A nanobody against Kelch-like protein 21 from Folsomia candida

Target sequence, possibly a single domain of the protein: MFASETKENVERRVVVKDVEKGVMELMLGYMYCGEVTVLPDLLNLIDLYKAAHKYCMVPLRIWCAYQLAENYLNCDNVLELWSLAKTYEETGLMEETKRFMKAGKRQVFQDLELYLEFNKIFPDLMHELFLQ

Starting nanobody (the binder): QVQLVESGGGLVQAGGSLRLSCAASGRTDGIFLMGWFRQAPGKERDIVAAIFVITGIPYYADSVKGRFTISRDNAKNTVYLQMNSLKPEDTAVYYCNARRGSSVPKEERNSWGQGTQVTVSS

Co-folded model of the target and the binder:
């Protein structure tokens, strides 16, 4: 049985404070059942991904990355998800987001102003997308 | 329809620190990226730092890495730029920027603040 949501003793230390209660419950459910029974919303899924990465829960991390790509990836969040994948070195998600951007360049980079601004922000990404 | 109000600029000696704030109000739904740009006299406006709203992942221009920190308070729709170890070349007008996604009309996707002056004296 997992400890309470508040710090009552030493064992509820840094880990509890680093992870939201809802995300902790998802992590605990996964550790007990081997699966996450309800697909979290995007914010909770990203937080679960970060927690799984931080605590080296590899199957959970991979599951989260897959769900991000399969169920949440769209034109409005693809750059953000690519940045997440790059930051955490999540190769599969990084390739899926790049594939998505290549297939939907017009939808992602809707006009010249947005393209130029993103080129200032992420010049390495833009170089990679348009050289291949 | 997003209003961005910057504050925290001013005059500071080299080596000093400033903290800029940018409060977003109005139609803030759909903002996915917020950040800071700066423009020195006679120069083009350049990116300083940006932060993704959902993931919280920041980006920094090479010239400010290690000295500046961007952060966001989701409850207040406010982004901050902590500027440490300031140099005279950091002198510029600093502009807050917010970008909304494709669910809104194109003319409402890119919003700019009025700017706040930062002057770093040697």
């Amino acid at each position: 049985m997992f400890a309470s949501e508040t710090k009552e003793n030493v064992e509820r230390r840094v880990v509890v404070k680093d992870v939201e209660k809802g995300v902790m419950e998802l992590m605990l459910g996964y550790m007990y059942c081997g699966e996450v029974t309800v697909l979290p919303d995007l914010l909770n899924l990203i937080d679960l991904y970060k927690a799984a990465h931080k605590y080296c829960m590899v199957p959970l991390r991979i599951w989260c990355a897959y769900q991000l790509a399969e169920n949440y990836l769209n034109c409005d969040n693809v750059l953000e998800l690519w940045s997440l994948a790059k930051t955490y070195e999540e190769t599969g998600l990084m390739e899926e987001t790049k594939r998505f951007m290549k297939a939907g360049k017009r939808q992602v980079f809707q006009d010249l102003e947005l393209y130029l601004e993103f080129n200032k922000i992420f010049p390495d990404l833009m170089h990679e997308l348009f050289l291949q | 329809q997003v209003q961005l109000v910057e504050s925290g600029g001013g005059l500071v000696q080299a080596g000093g620190s400033l903290r800029l704030s940018c409060a977003a109000s109005g139609r803030t739904d759909g903002i996915f990226l917020m950040g800071w740009f700066r423009q020195a006299p006679g120069k083009e406006r350049d990116i300083v730092a940006a932060i993704f709203v959902i993931t919280g992942i920041p980006y920094y221009a090479d010239s400010v890495k290690g000295r500046f920190t961007i952060s966001r308070d989701n409850a207040k729709n406010t982004v901050y730029l902590q500027m440490n170890s300031l140099k005279p070349e950091d002198t510029a007008v600093y502009y807050c920027n917010a970008r909304r996604g494709s669910s809104v009309p194109k003319e409402e996707r890119n919003s700019w603040g009025q700017g706040t002056q930062v002057t770093v004296s040697s």

The site on the target is mostly helical. It combines nonpolar residues (L43, I46, L79, L84, L114, F118, I121 and the loop residue F122) with charged ones (K50, E80, E113, E117 and the loop residues D76 and D111). The binder meets it through all three CDR loops and part of its framework. Residues are numbered sequentially along each chain, without an antibody numbering scheme.

All structures and binding outcomes here are computed, and none has been tested by experiment. Every mutation is in the binder, and each design is compared with the baseline, the best design up to that point.

1. With Y59W in CDR2, the binder is predicted to bind more tightly. Tryptophan keeps the tyrosine's packing against target I121 and F122 and adds a hydrogen bond to the I121 backbone, so the indole probably suits this spot as both a broad ring and a donor. Binder F32 and V53 also gain contacts with target E80, although binder T55 loses a hydrogen bond to it. This design becomes the baseline.

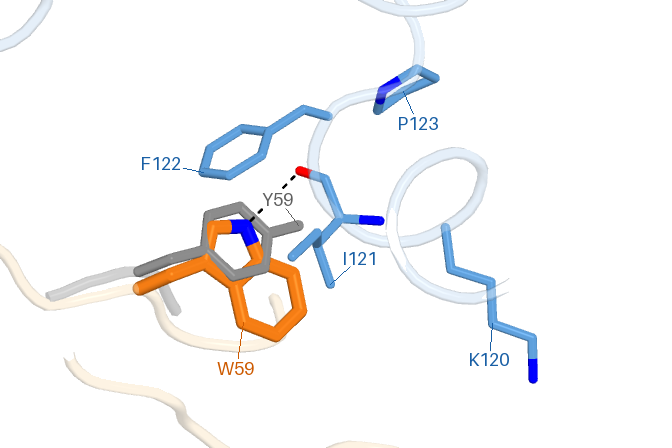
Y59W beside target I121 and F122, with the old side chain gray, the new one orange and target residues blue. Here and below, any dashes link polar atoms that lie close in one sampled model; only those that persist from model to model count as bonds in the text.

2. For S102G in CDR3, the predicted effect is negative. Serine bonds to target D76 through both backbone and side chain, whereas glycine keeps only the backbone bond. Removing the side chain may also loosen the loop. The baseline stands.

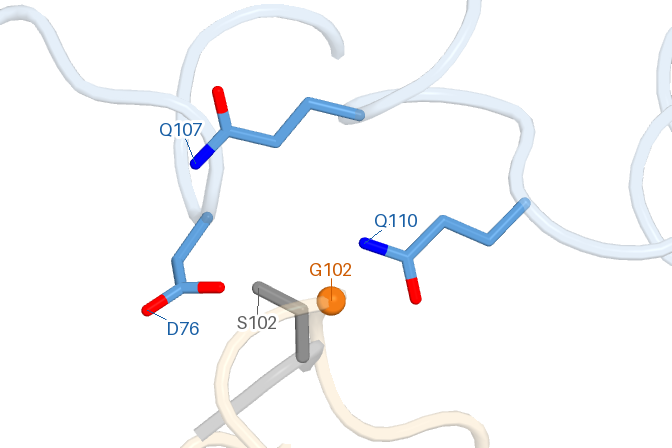
S102G near target D76, Q107 and Q110.

3. The design combining I54N, I57Y and R109H is predicted to bind more weakly. In CDR2, N54 trades packing on target L42 and L43 for another hydrogen bond to E80, while Y57 leaves target L84 and T87 for F122, which binder W59 stops touching. Position 109 in CDR3 makes little contact before or after. The three effects cannot be separated.

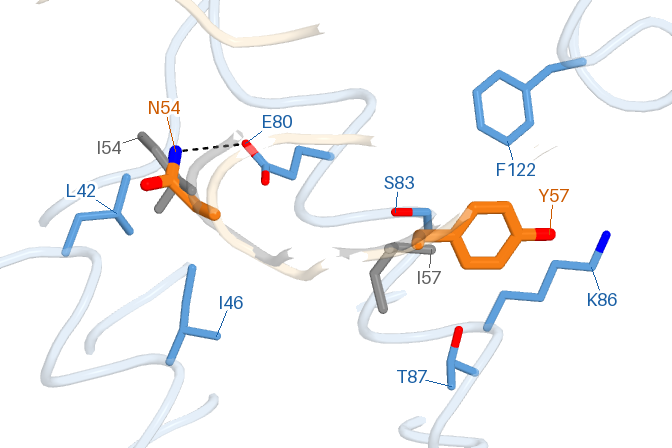
I54N and I57Y among target L42, E80, S83, T87 and F122.

4. R99Q in CDR3 has a strongly negative predicted effect. Arginine forms salt bridges with target D111 and E117 and lies against E113 and L114, but the shorter, neutral glutamine only grazes D111 and L114. This acidic patch appears to need a long, positively charged side chain.

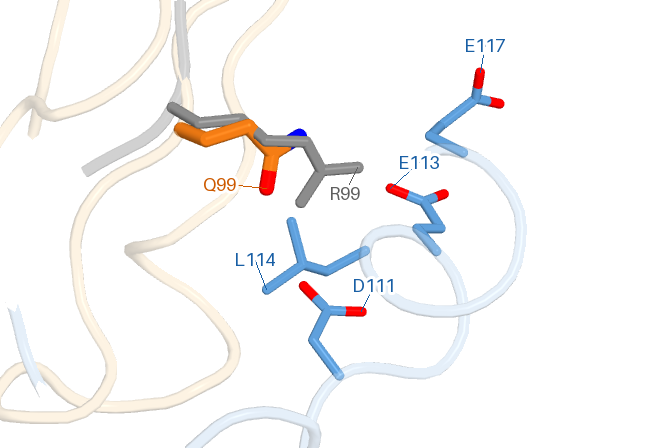
R99Q facing target D111, E113, L114 and E117.

5. Together, L33F, F52Y and S103G give a design predicted to bind much more weakly. In the baseline, L33 rests on target F118, F52 sits among target L79, E80, S83, F118 and F122, and S103 brushes target D76. The variant cannot be placed reliably, so its contacts offer no explanation.

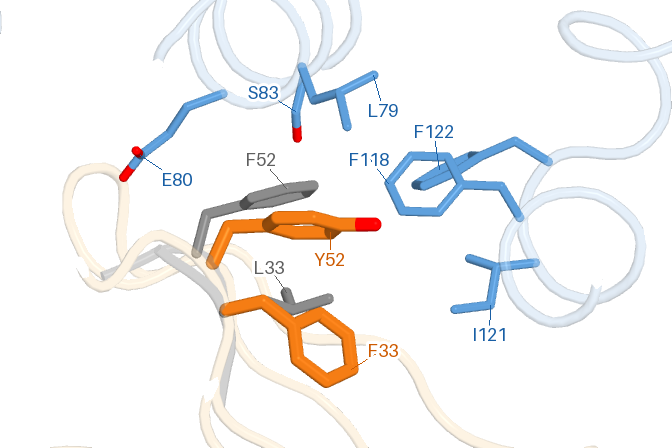
F52Y and L33F with target L79, S83, F118 and F122.

6. The predicted effect of L33V, in CDR1, is strongly negative. Leucine reaches target F118, while valine, one carbon shorter, makes no lasting contact. Binder F32 also loses its packing on target E80, and binder D46 its salt bridge to target K120. Reach seems to matter here as well as hydrophobicity.

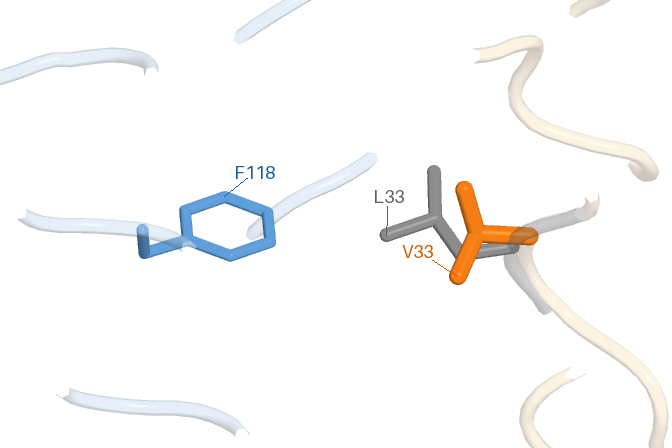
L33V next to target F118.

7. A binder carrying F52H in CDR2 is predicted to bind far more weakly. No dependable model of the complex emerges. Phenylalanine lies against target L79, F118 and F122, and a smaller, polar ring is plausibly a poor partner for such nonpolar neighbors.

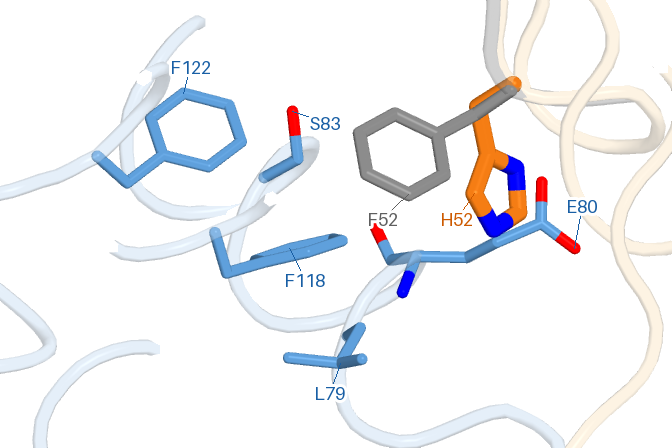
F52H laid onto the earlier design's pose, with target L79, F118 and F122.

8. T55Q in CDR2 has a large negative effect on predicted binding. Glutamine keeps the backbone bonds to target K50 and E80 and gains a hydrogen bond to S83, but gives up threonine's packing on target I46 and L84. The binder shifts, and its S102 loses a bond to target D76. A long polar side chain probably fits this niche badly.

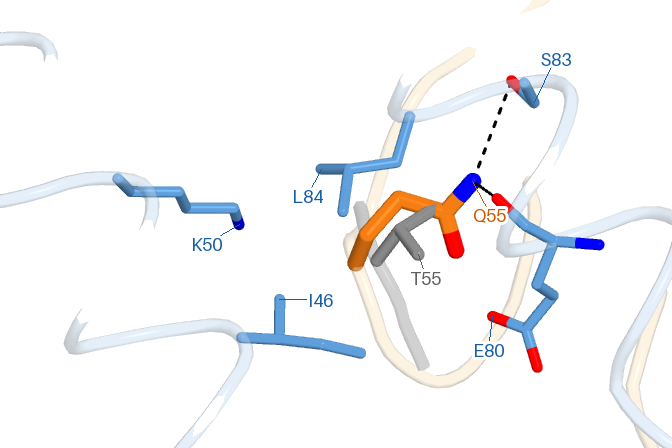
T55Q among target I46, K50, E80, S83 and L84.

9. With T55V, the predicted effect is positive. Valine has threonine's shape with a methyl in place of the hydroxyl, and it preserves the packing on target I46, E80 and L84 and both backbone bonds. Binder F32 additionally reaches target L79. The likely advantage is a fully nonpolar surface against I46 and L84. V55 enters the baseline.

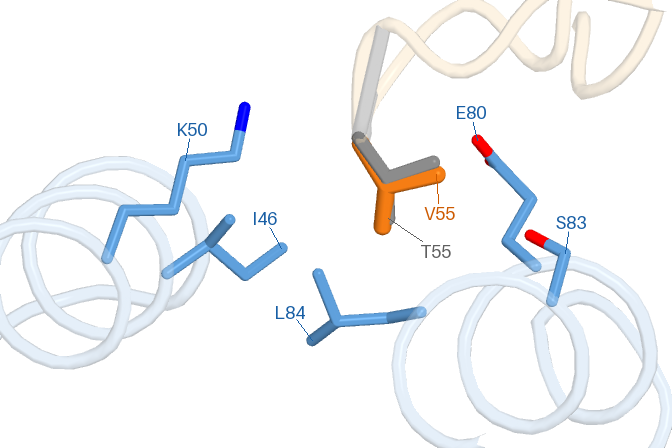
T55V among target I46, K50, E80, S83 and L84.

10. Combining I54N, S102P and S103T yields a design predicted to bind more tightly. N54 lets go of target L42 but keeps L43 and adds a side-chain hydrogen bond to E80. P102 exchanges a backbone bond for packing on target C75 and D76 and may stiffen CDR3, while T103 retains serine's bonds to D76 and adds packing. The salt bridge to target D111 passes from binder R99 to R109. No single mutation can be credited, and all three are carried forward.

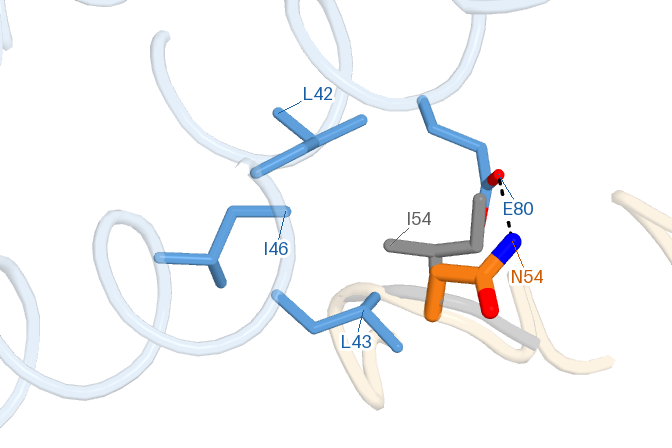
I54N near target L42, L43, I46 and E80.

11. For F52R, W59M and P102T together, the predicted effect is strongly negative. The model gives no trustworthy placement. Both aromatic rings that meet target F122 are gone, as is the proline against target C75 and D76. A charge in the largely nonpolar surroundings of position 52 is a plausible cause, though it is not isolated.

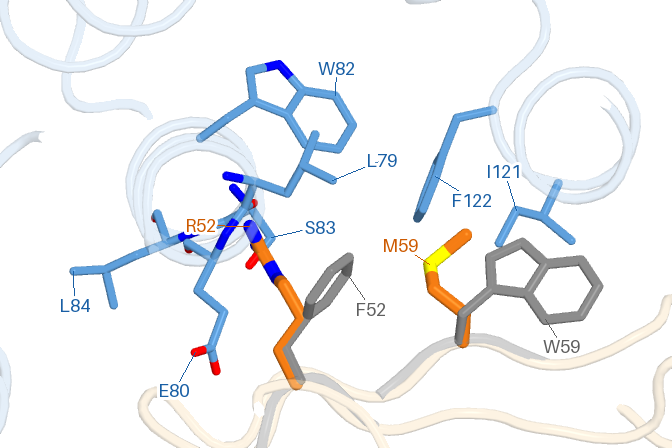
F52R and W59M laid onto the earlier design's pose, with target L79, I121 and F122.

12. With N54L, P58T and T103S, the binder is predicted to bind more weakly. L54 packs on target L42, L43 and I46 but cannot make asparagine's side-chain bond to E80. S103 still bonds to target D76 without packing on it, and position 58 stays clear of the target. Binder W59 also loses its bond to target I121. The added nonpolar contact apparently does not offset these losses.

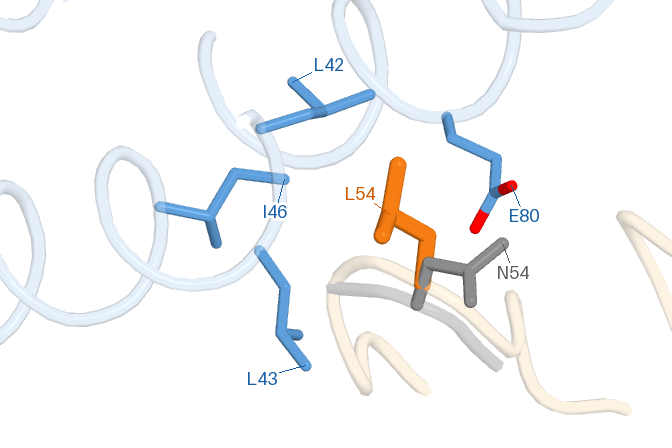
N54L near target L42, L43, I46 and E80.

13. The set V53H, V55L and W59V has a strongly negative predicted effect. The position of the binder becomes uncertain. Larger side chains at 53 and 55 might crowd CDR2 around target E80, and valine lacks the ring and donor that W59 offers target I121, but these remain conjectures.

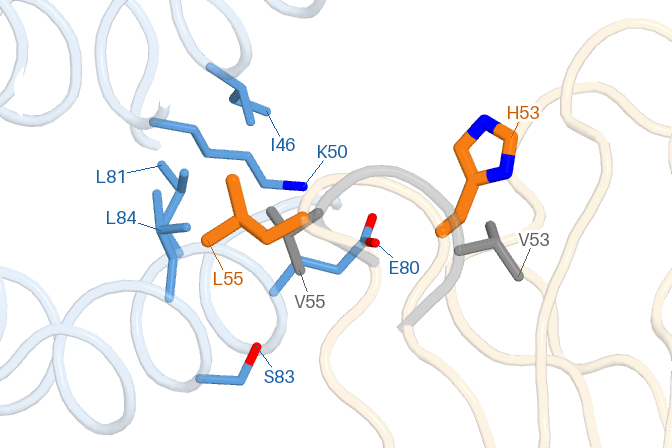
V55L and V53H laid onto the earlier design's pose, with target I46, E80 and L84.

14. A design with V53L, V55T and W59Y is predicted to bind much more weakly. L53 loses the backbone bond to target E80, although T55 gains bonds to that residue. Y59 keeps its packing on target I121 but loses the backbone bond there and the contact with F122. Binder F32 moves from target L79, E80 and L114 to F118. Two of these mutations undo earlier gains, but each one's share is unknown.

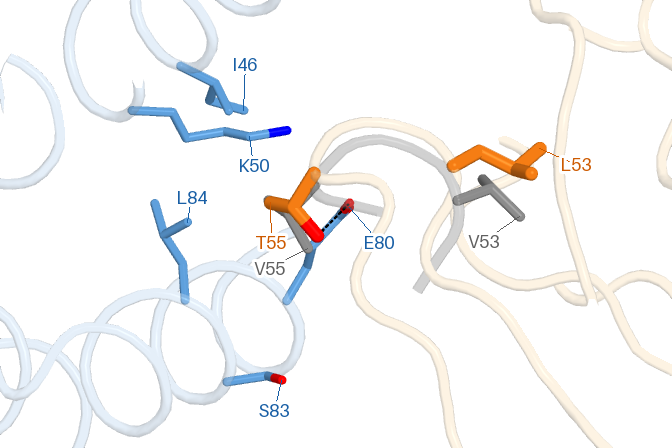
V55T and V53L with target I46, K50, E80 and L84.

15. The predicted effect of T103I is negative. Isoleucine retains the packing and backbone bond to target D76 but has no hydroxyl for the side-chain bond. This suggests that the aspartate is better served by a hydrogen-bond donor than by extra hydrocarbon.

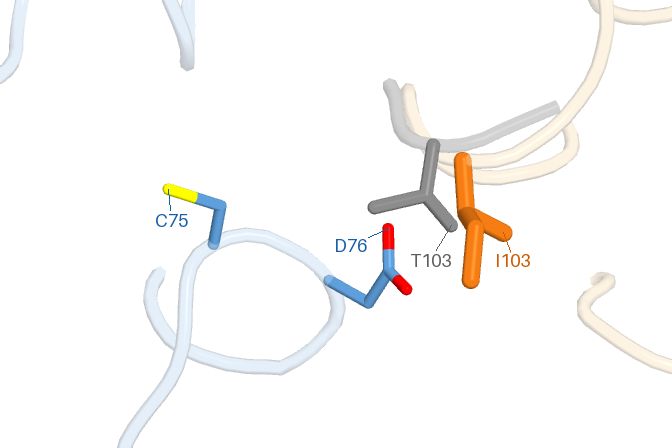
T103I beside target C75 and D76.

16. With F52M, the binder is predicted to bind far more weakly. Methionine touches the same target residues as phenylalanine, so its own contacts do not explain the drop. Binder W59 does lose target F122, and binder R109 its salt bridge to target D111. A flexible chain may support the interface less well than a rigid ring.

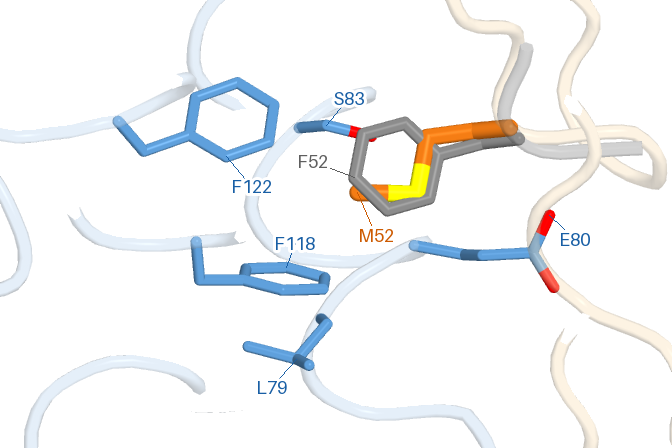
F52M among target L79, E80, S83, F118 and F122.

17. V55T alone has a negative predicted effect. Threonine keeps valine's contacts and even adds a backbone bond to target E80, while binder F32 loses target E80 and binder I57 loses target S83. As in design 9, a methyl seems to suit target I46 and L84 better than a hydroxyl.

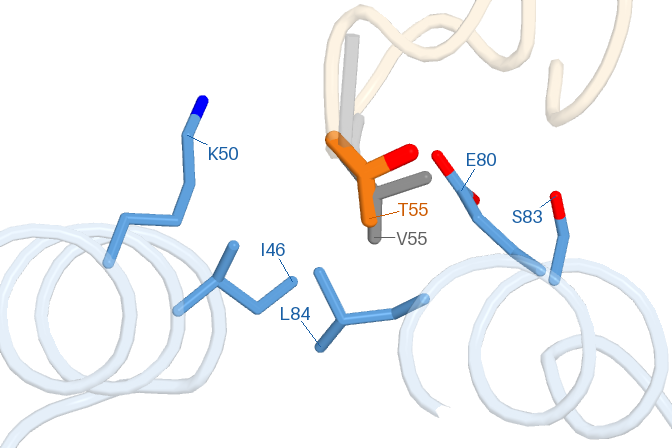
V55T among target I46, K50, E80, S83 and L84.

18. For F52Y alone, the predicted effect is strongly negative. Tyrosine keeps most of phenylalanine's packing but loses target F118, and its hydroxyl gains no hydrogen bond to the target. Binder R99 also loses target L114, and binder R109 its bond to target Q110. The pocket appears intolerant of even one added polar group.

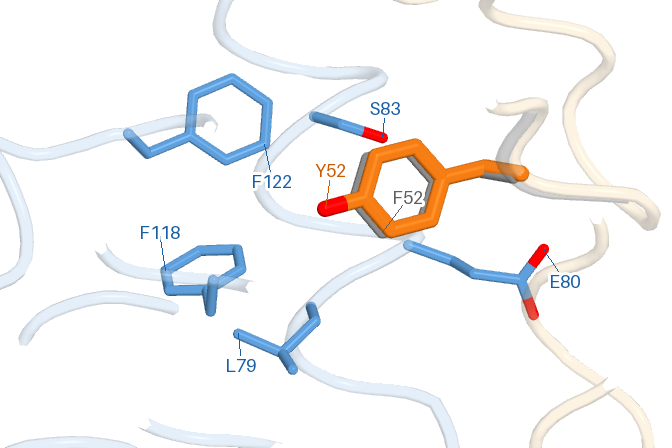
F52Y among target L79, E80, S83, F118 and F122.

Design 10 is the best overall. It carries I54N, T55V, Y59W, S102P and S103T, has a confidently modelled interface, and is predicted to bind much more tightly than the starting nanobody.

Final sequence: QVQLVESGGGLVQAGGSLRLSCAASGRTDGIFLMGWFRQAPGKERDIVAAIFVNVGIPWYADSVKGRFTISRDNAKNTVYLQMNSLKPEDTAVYYCNARRGPTVPKEERNSWGQGTQVTVSS

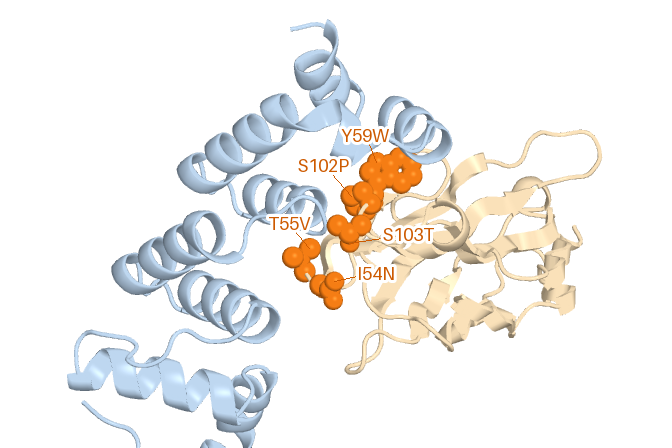
The final complex, with the target pale blue, the binder pale orange and side chains that differ from the start as orange spheres.

The predictions favor a binder that covers this target's nonpolar surface with closely fitted side chains. They call for phenylalanine at 52 against target L79, F118 and F122, leucine at 33 to reach target F118, compact valine at 55 against target I46 and L84, and tryptophan at 59 to pack on target I121 and bond to its backbone.

At the acidic residues, they favor arginine at 99 facing target E117 and a hydroxyl at 103 for target D76. Asparagine at 54, bonded to target E80, and proline at 102 belong to the best design, but are supported only in combination. The changes to avoid are polar or flexible replacements at 52, polar side chains at 55, a shorter residue at 33, glycine at 102, and loss of the charge at 99 or the hydroxyl at 103.